# Reading a minibinder interface, swap by swap

The target is a bacterial Tox-ART-HYD1 domain-containing protein: MPILYHYTDEAGLNAILTSGFLNPSLASTSRNDVRYGDGQYLTDIEPDTMTAAQLSRDLIGHPFAGRRFTHYLAIEVAELQVVEGRACVFVIRNDQPLEISSRLVRSGAS

The starting design is a 63-residue minibinder: SEWPIPARDKEEAFEIVDEMIENPEEEDMEELKAAGTVRILTDEGDIFRYNVKTGELELLKSQ

In silico complex, binder last:
Amino acid sequence: MPILYHYTDEAGLNAILTSGFLNPSLASTSRNDVRYGDGQYLTDIEPDTMTAAQLSRDLIGHPFAGRRFTHYLAIEVAELQVVEGRACVFVIRNDQPLEISSRLVRSGAS
Amino acid sequence: SEWPIPARDKEEAFEIVDEMIENPEEEDMEELKAAGTVRILTDEGDIFRYNVKTGELELLKSQ
């Protein structure tokens, strides 16, 4: 059963848990590059294996945005169209919110 | 040779600067100190310039 992780801050986690949906990253709404296409961006980096600064370095290219990587959702992604963009970075190709309530394995602080 | 740094919004730009100040021995800080200034580019279209030596943060462009 393939599990990938979405890292976020506490407010982001609470919003996703309340709505039940994970919104896609869209090139049309971001000034910074949505490098591997529109969709939900996930990683295979497991919780509690890296510091927030290490996550920041691996996921966005510098270690100074760790405050956005303090919490996580573990999401089961079977049957979804998952594409590896680069090491540690995966995209579910999708331009719509992804319903994740039935796929949520665990969540919490990292 | 300003170092471009992505951020979500103005609030995160400020948090990134705080992290740089709080972690002066971070390996990446050597490049930042050599460059002297960095640009922080937000998803909303803001551009900041942070002077590593003086501590000044300047908003160059805003959404």

The target's site includes a polar loop from T29 to N32 and a more hydrophobic loop of H62, P63, F64 and A65. Nearby helices contribute A53, I60 and three arginines: R57, R67 and R68.

All structures and binding outcomes here are computed, with no experiment behind them. In each round, a script makes swaps in the incumbent, the best design so far. Swap positions always refer to the binder.

## 1. Positions 8, 12 and 16

Q: Binder R8 and E12 form salt bridges with target D9 and R68 respectively, while I16 rests on target H62, F64 and A65. Is swapping R to Y at position 8, E to W at 12 and I to F at 16 deleterious to binding?

A: Yes, it is predicted to be deleterious, and the incumbent stays. No reliable pose emerges. Three aromatic rings may crowd the interface while sacrificing two charge pairs.

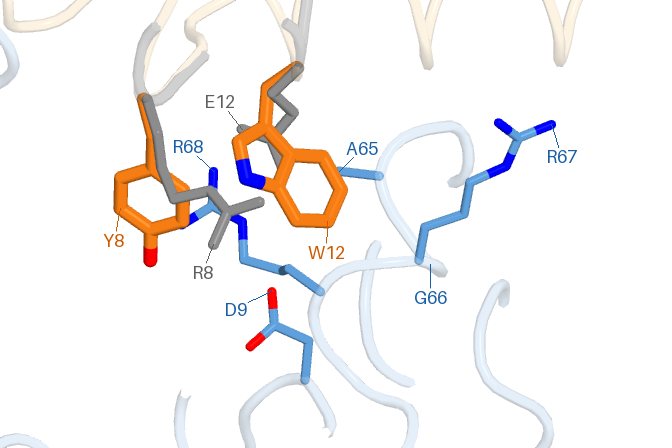
R8Y and E12W overlaid on the incumbent's pose near target D9 and R68, with old side chains gray, new ones orange and target residues blue. Here and below, any dashes link polar atoms that lie close in one sampled model; some don't hold up in repeat predictions, and the text doesn't count them.

## 2. Positions 15 and 26

Q: Binder E15 touches target R67, and E26 pairs with target R57 while contacting P63 and F64. With E to D at position 15 and E to L at 26, would binding get stronger?

A: Yes, predicted binding strengthens, and both swaps carry forward. D15 adds a salt bridge to target R67, L26 touches only target P63, and binder D43 settles against target S30. The shorter acid may place its charge better, offsetting the bridge lost at position 26.

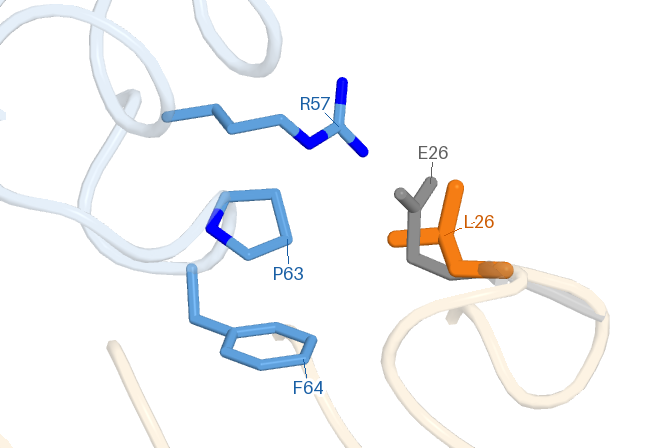
E26L beside target R57, P63 and F64.

## 3. Positions 26, 28 and 32

Q: Binder L26 and D28 touch target P63, D28 also pairs with target R57, and L32 meets target F64. Is L to Y at position 26, with D to E at 28 and L to V at 32, an improvement or a regression?

A: A large predicted improvement, giving a new incumbent. Y26 spans target A53, P63 and F64, and E28 keeps the salt bridge. Binder E28 and W3 now reach target F64, which V32 only grazes, while binder D43 loses a hydrogen bond to target N32's backbone. Tyrosine's broad ring plausibly helps by covering more hydrophobic surface, though its effect is not isolated.

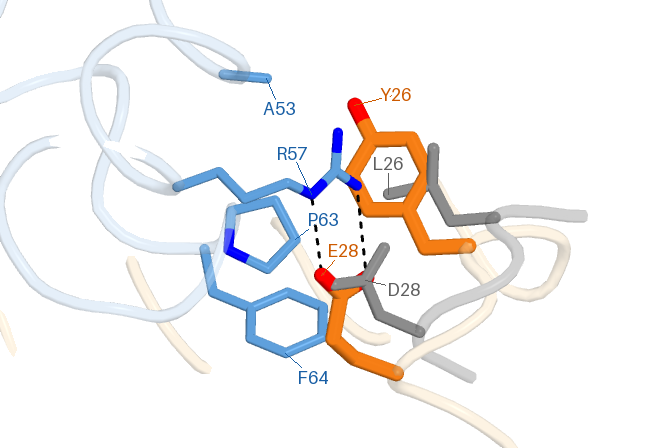
D28E and L26Y with target A53, R57, P63 and F64.

## 4. Positions 8, 15 and 45

Q: Binder R8 and D15 pair with target D9 and R67 respectively, and G45 brushes target R31. Does a variant with R to W at position 8, D to I at 15 and G to Q at 45 bind more tightly?

A: No, far less tightly in the model. W8 and I15 lie against target R68 and R67 without salt bridges, and Q45 finds no lasting partner. Binder I16 leaves target A65, and L41 loses its backbone hydrogen bond to target N32. The missing polar links probably contribute.

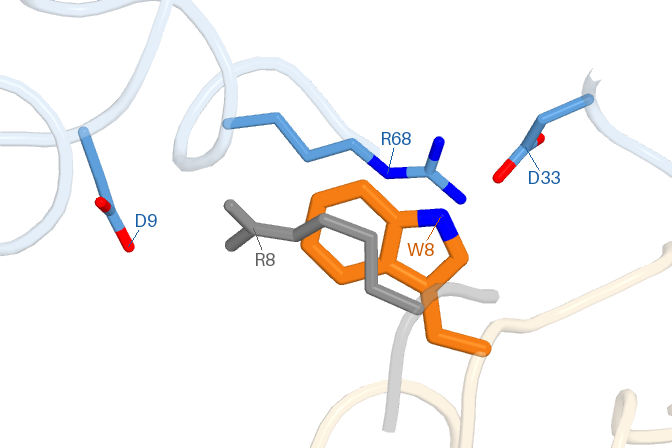
R8W among target D9, D33 and R68.

## 5. Positions 16, 20 and 22

Q: In the binder's first helix, I16 and M20 contact target F64, and E22 pairs with target R67. Is swapping I to R at position 16, M to I at 20 and E to D at 22 deleterious?

A: Yes, severely so in the prediction, with no dependable pose. Pushing a charged arginine against a hydrophobic patch is one likely cost.

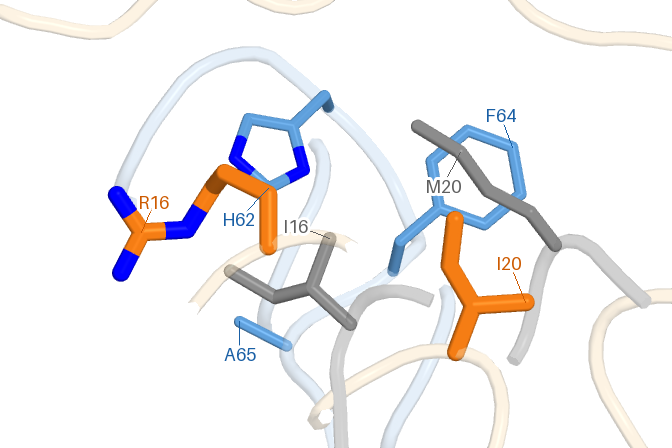
I16R and M20I facing target H62, F64 and A65.

## 6. Positions 16 and 22

Q: Binder I16 covers target F64 and A65, while E22 bridges to target R67. With I to H at position 16 and E to M at 22, would binding get stronger?

A: No, it is expected to weaken sharply, and the binder's placement is uncertain. Histidine may be too polar for this patch, and methionine cannot form a salt bridge.

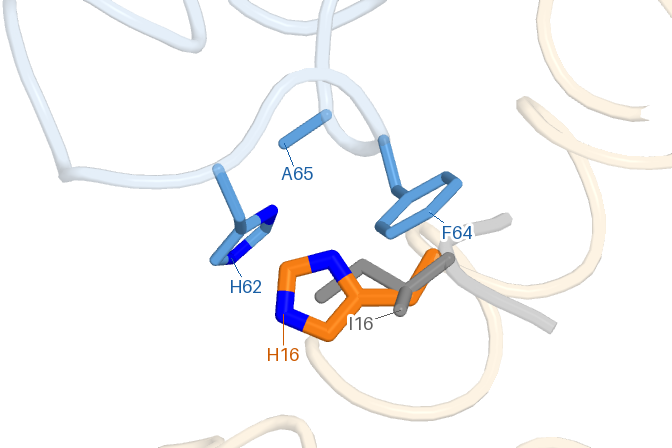
I16H near target H62, F64 and A65.

## 7. Positions 6 and 43

Q: P6, on the binder's first strand, touches target N32. Binder loop residue D43 hydrogen-bonds to target S30 and N32, and backbone to backbone with R31. Is P to D at position 6 with D to A at 43 an improvement or a regression?

A: A large computed regression, without a trustworthy pose. Alanine's side chain cannot hydrogen-bond, and losing proline may loosen the strand.

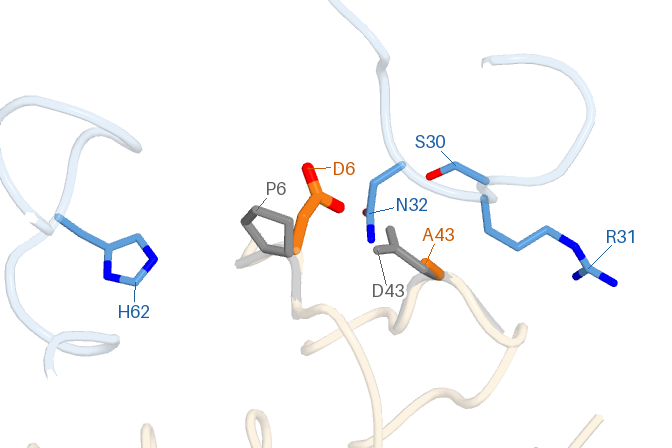
D43A and P6D overlaid on the incumbent's pose by target S30, R31, N32 and H62.

## 8. Positions 3 and 26

Q: Binder loop residues W3 and Y26 both contact target F64, and Y26 also covers target A53 and P63. Do W to Y at position 3 and Y to D at 26 make binding tighter?

A: No, predicted binding is far looser, and no clear pose emerges. A small, charged aspartate probably cannot replace the ring's hydrophobic coverage, though the smaller ring at position 3 may also matter.

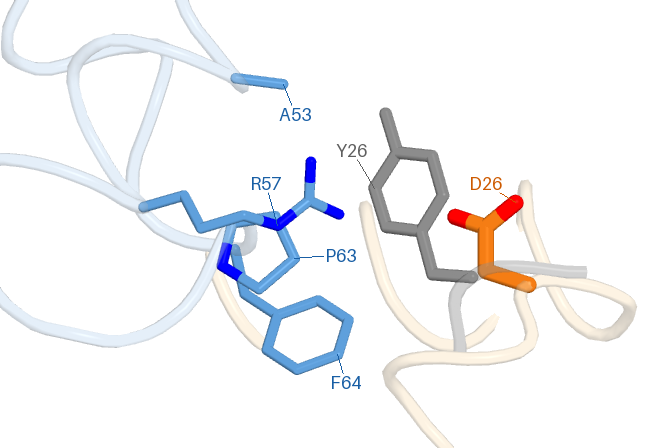
Y26D overlaid on the incumbent's pose against target A53, R57, P63 and F64.

## 9. Positions 16, 19 and 42

Q: Binder I16 and E19 lean on target F64, E19 pairs with target R67, and T42 skims target R31 and N32. Is swapping I to T at position 16, E to D at 19 and T to H at 42 deleterious?

A: Yes, strongly, according to the model, which cannot place the binder reliably. Shorter side chains at 16 and 19 may leave target F64 poorly covered.

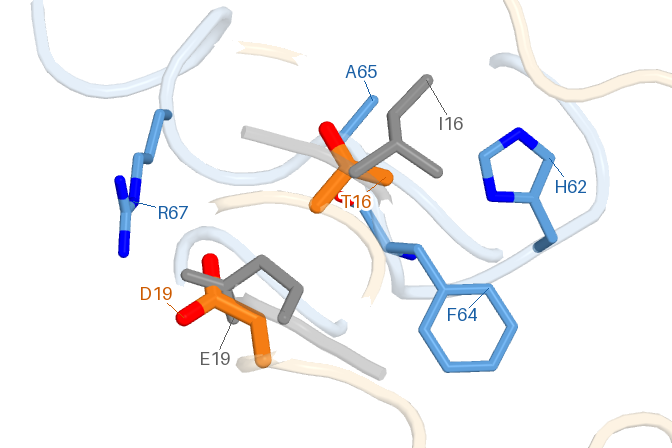
E19D and I16T overlaid on the incumbent's pose near target F64, A65 and R67.

## 10. Positions 8 and 28

Q: Binder R8 pairs with target D9 but sits near the like-charged R68. Binder E28 bridges to target R57 and touches P63 and F64. With R to D at position 8 and E to G at 28, would binding strengthen?

A: No, it is predicted to weaken greatly, leaving the pose unresolved. Glycine cannot make those side-chain contacts and may destabilize the binder's second helix.

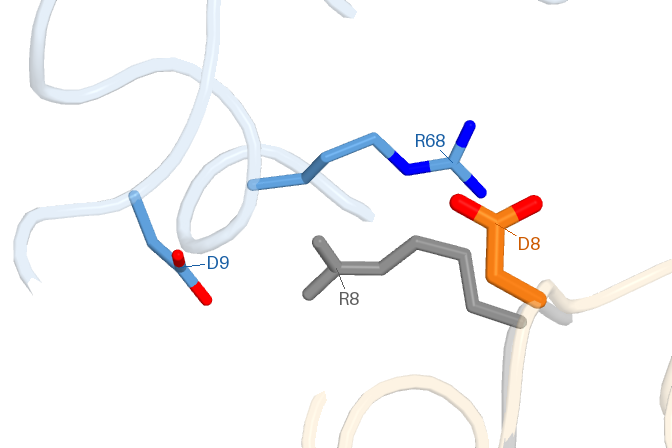
R8D overlaid on the incumbent's pose beside target D9 and R68.

## 11. Positions 8 and 16

Q: Binder R8 contacts target D9 and R68, and I16 meets target F64 and A65. Is R to Q at position 8 with I to S at 16 an improvement or a regression?

A: A steep predicted regression, with no convincing pose. Serine likely offers too little hydrophobic surface, and glutamine gives up a charge pair.

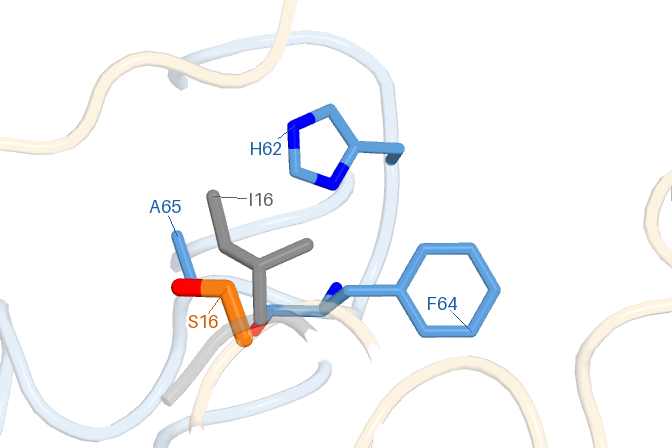
I16S overlaid on the incumbent's pose by target H62, F64 and A65.

## 12. Positions 29 and 32

Q: In the binder's second helix, M29 presses on target F64, which V32 only brushes. Does a variant with M to G at position 29 and V to I at 32 bind more tightly?

A: No, less tightly in the prediction. I32 reaches target F64, but G29 has no stable contact. The added methyl group apparently cannot make up for replacing methionine with a flexible glycine.

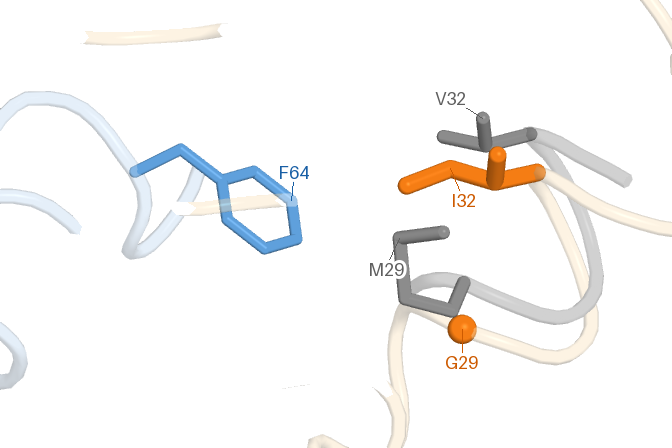
V32I and M29G around target F64.

## 13. Positions 5 and 28

Q: Binder strand residue I5 touches target H62, while E28 engages target R57, P63 and F64. Is swapping I to Y at position 5 and E to D at 28 deleterious?

A: No, it is predicted to be advantageous, and this becomes the incumbent. Y5 contacts target H62 and F64, while binder W3 leaves that phenylalanine. Binder P6 gains packing and a backbone hydrogen bond with target H62, and L41 nestles against target N32. Since D28 keeps the same partners, the tyrosine seems the likelier contributor.

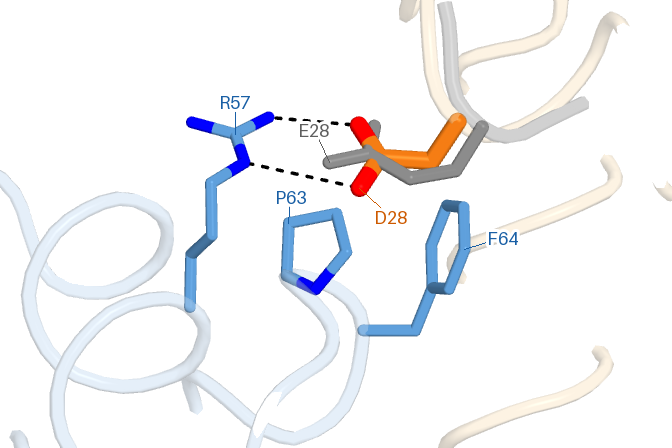
E28D alongside target R57, P63 and F64.

## 14. Positions 6 and 42

Q: Binder P6 now contacts target N32 and H62, while T42 grazes target R31 and N32. With P to D at position 6 and T to H at 42, would binding get stronger?

A: No, computed binding weakens drastically, and the pose is unreliable. Aspartate may be costly to bury in proline's place, and histidine may crowd the target's polar loop.

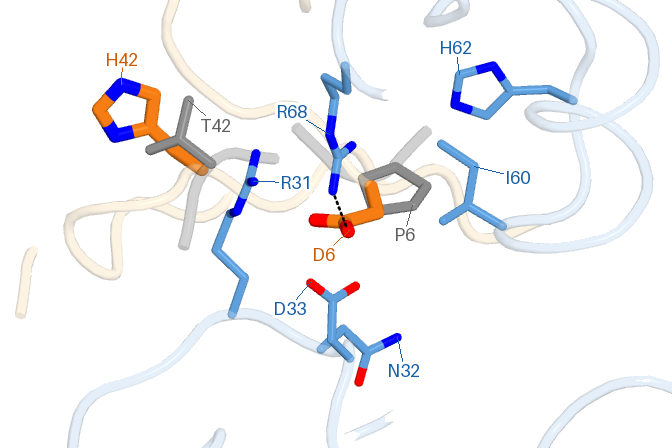
P6D and T42H near target R31, N32 and H62.

## 15. Positions 7, 12 and 41

Q: Binder A7 and L41 make backbone hydrogen bonds to target N32, L41 also rests on target R31 and N32, and E12 pairs with target R68. Is A to G at position 7, with E to N at 12 and L to A at 41, an improvement or a regression?

A: A major modelled regression, with no settled pose. Backbone bonds remain chemically possible, but smaller side chains may support the strands less well, and asparagine lacks the charge for a salt bridge.

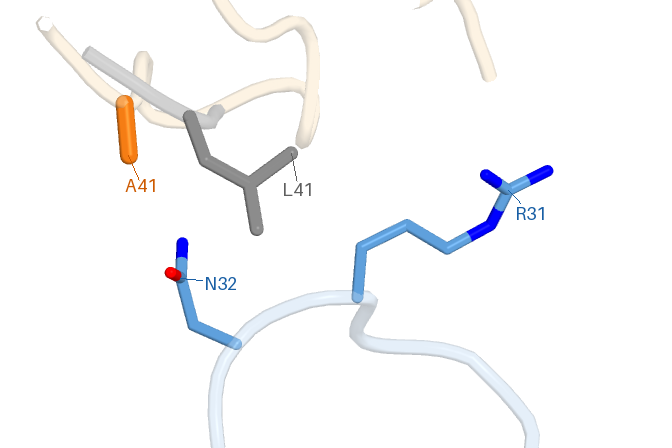
L41A overlaid on the incumbent's pose beside target R31 and N32.

## 16. Positions 6, 15 and 43

Q: Binder P6 meets target N32 and H62, D15 pairs with target R67, and D43 hydrogen-bonds to the target's polar loop. Do P to Y at position 6, D to E at 15 and D to A at 43 tighten binding?

A: No, expected binding is much weaker. Without a credible pose the cause is uncertain, but disturbing two partners of target N32 is a plausible one.

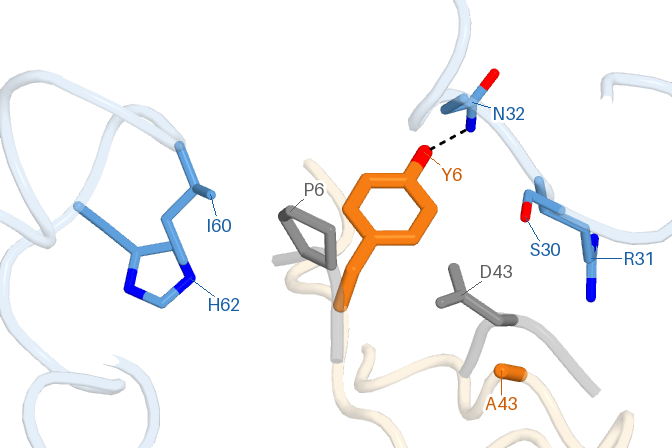
P6Y and D43A with target S30, R31, N32 and H62.

## 17. Positions 6, 28 and 43

Q: Binder P6 and D43 both contact target N32, while D28 pairs with target R57. Is swapping P to Y at position 6, D to E at 28 and D to A at 43 deleterious?

A: Yes, highly deleterious in the model. Y6 touches target R31 instead of N32 and H62, A43 loses the hydrogen bonds, and binder L41 detaches from target R31 and N32. E28 keeps its partners, so the damage probably centers on the polar loop.

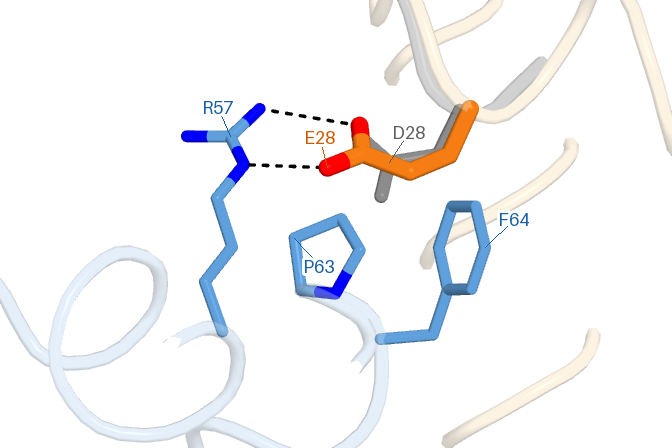
D28E next to target R57, P63 and F64.

## 18. Positions 5, 8 and 15

Q: Binder Y5 covers target H62 and F64, R8 lies against target R68, and D15 pairs with target R67. With Y to I at position 5, R to D at 8 and D to E at 15, would binding strengthen?

A: No, it is predicted to fall sharply. D8 gains a salt bridge to target R68, but E15 loses the one to target R67. I5 touches only target H62, which binder P6 no longer contacts. These losses seem to outweigh both the new bridge and binder V32's closer contact with target F64.

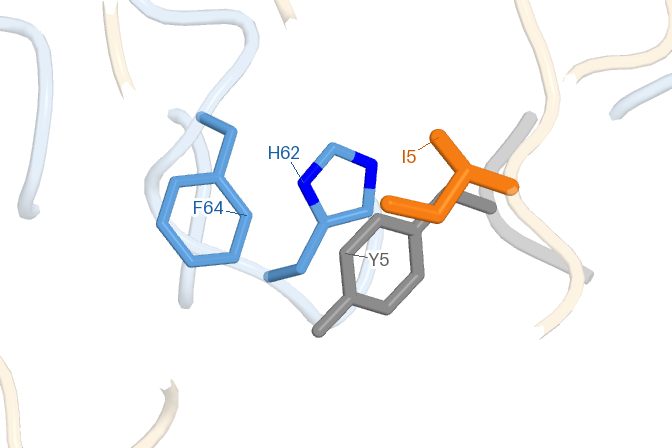
Y5I against target H62 and F64.

## What this target wants

The best design by prediction comes from round 13: SEWPYPARDKEEAFDIVDEMIENPEYEDMEEVKAAGTVRILTDEGDIFRYNVKTGELELLKSQ

It differs from the start by I to Y at position 5, E to D at 15, E to Y at 26 and L to V at 32. Its computed binding is far better, and its interface is modelled with confidence.

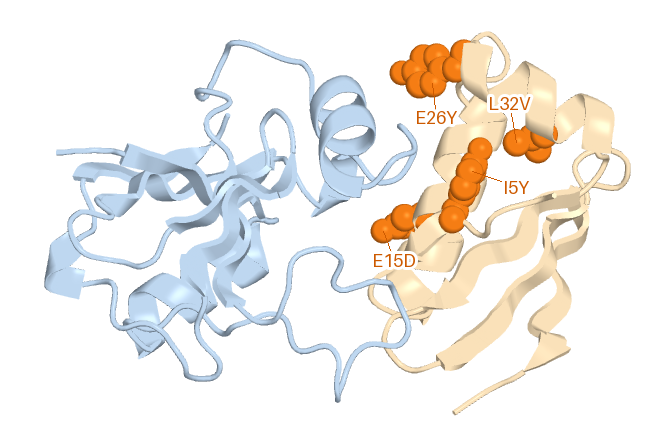
The final complex, with the target pale blue, the binder pale orange and side chains that differ from the start as orange spheres.

Every round combines swaps, so individual preferences are inferences. The predictions favor hydrophobic cover around target F64: tyrosines at binder positions 5 and 26, supported by I16, M20 and M29. Every variant replacing I16 fares worse, whether the substitute is aromatic, charged or polar.

They also favor acids facing the target's arginines: binder E12 for R68, D15 and E19 for R67, and either D or E at position 28 for R57. At the target's polar loop, they favor keeping binder P6, the backbone hydrogen bonds of A7 and L41, and the hydrogen-bonding aspartate at 43.

The predictions argue against trading salt bridges for bulk at binder positions 8, 12 and 15, putting glycine in the second helix, or stripping away the side chains that surround target N32 and F64.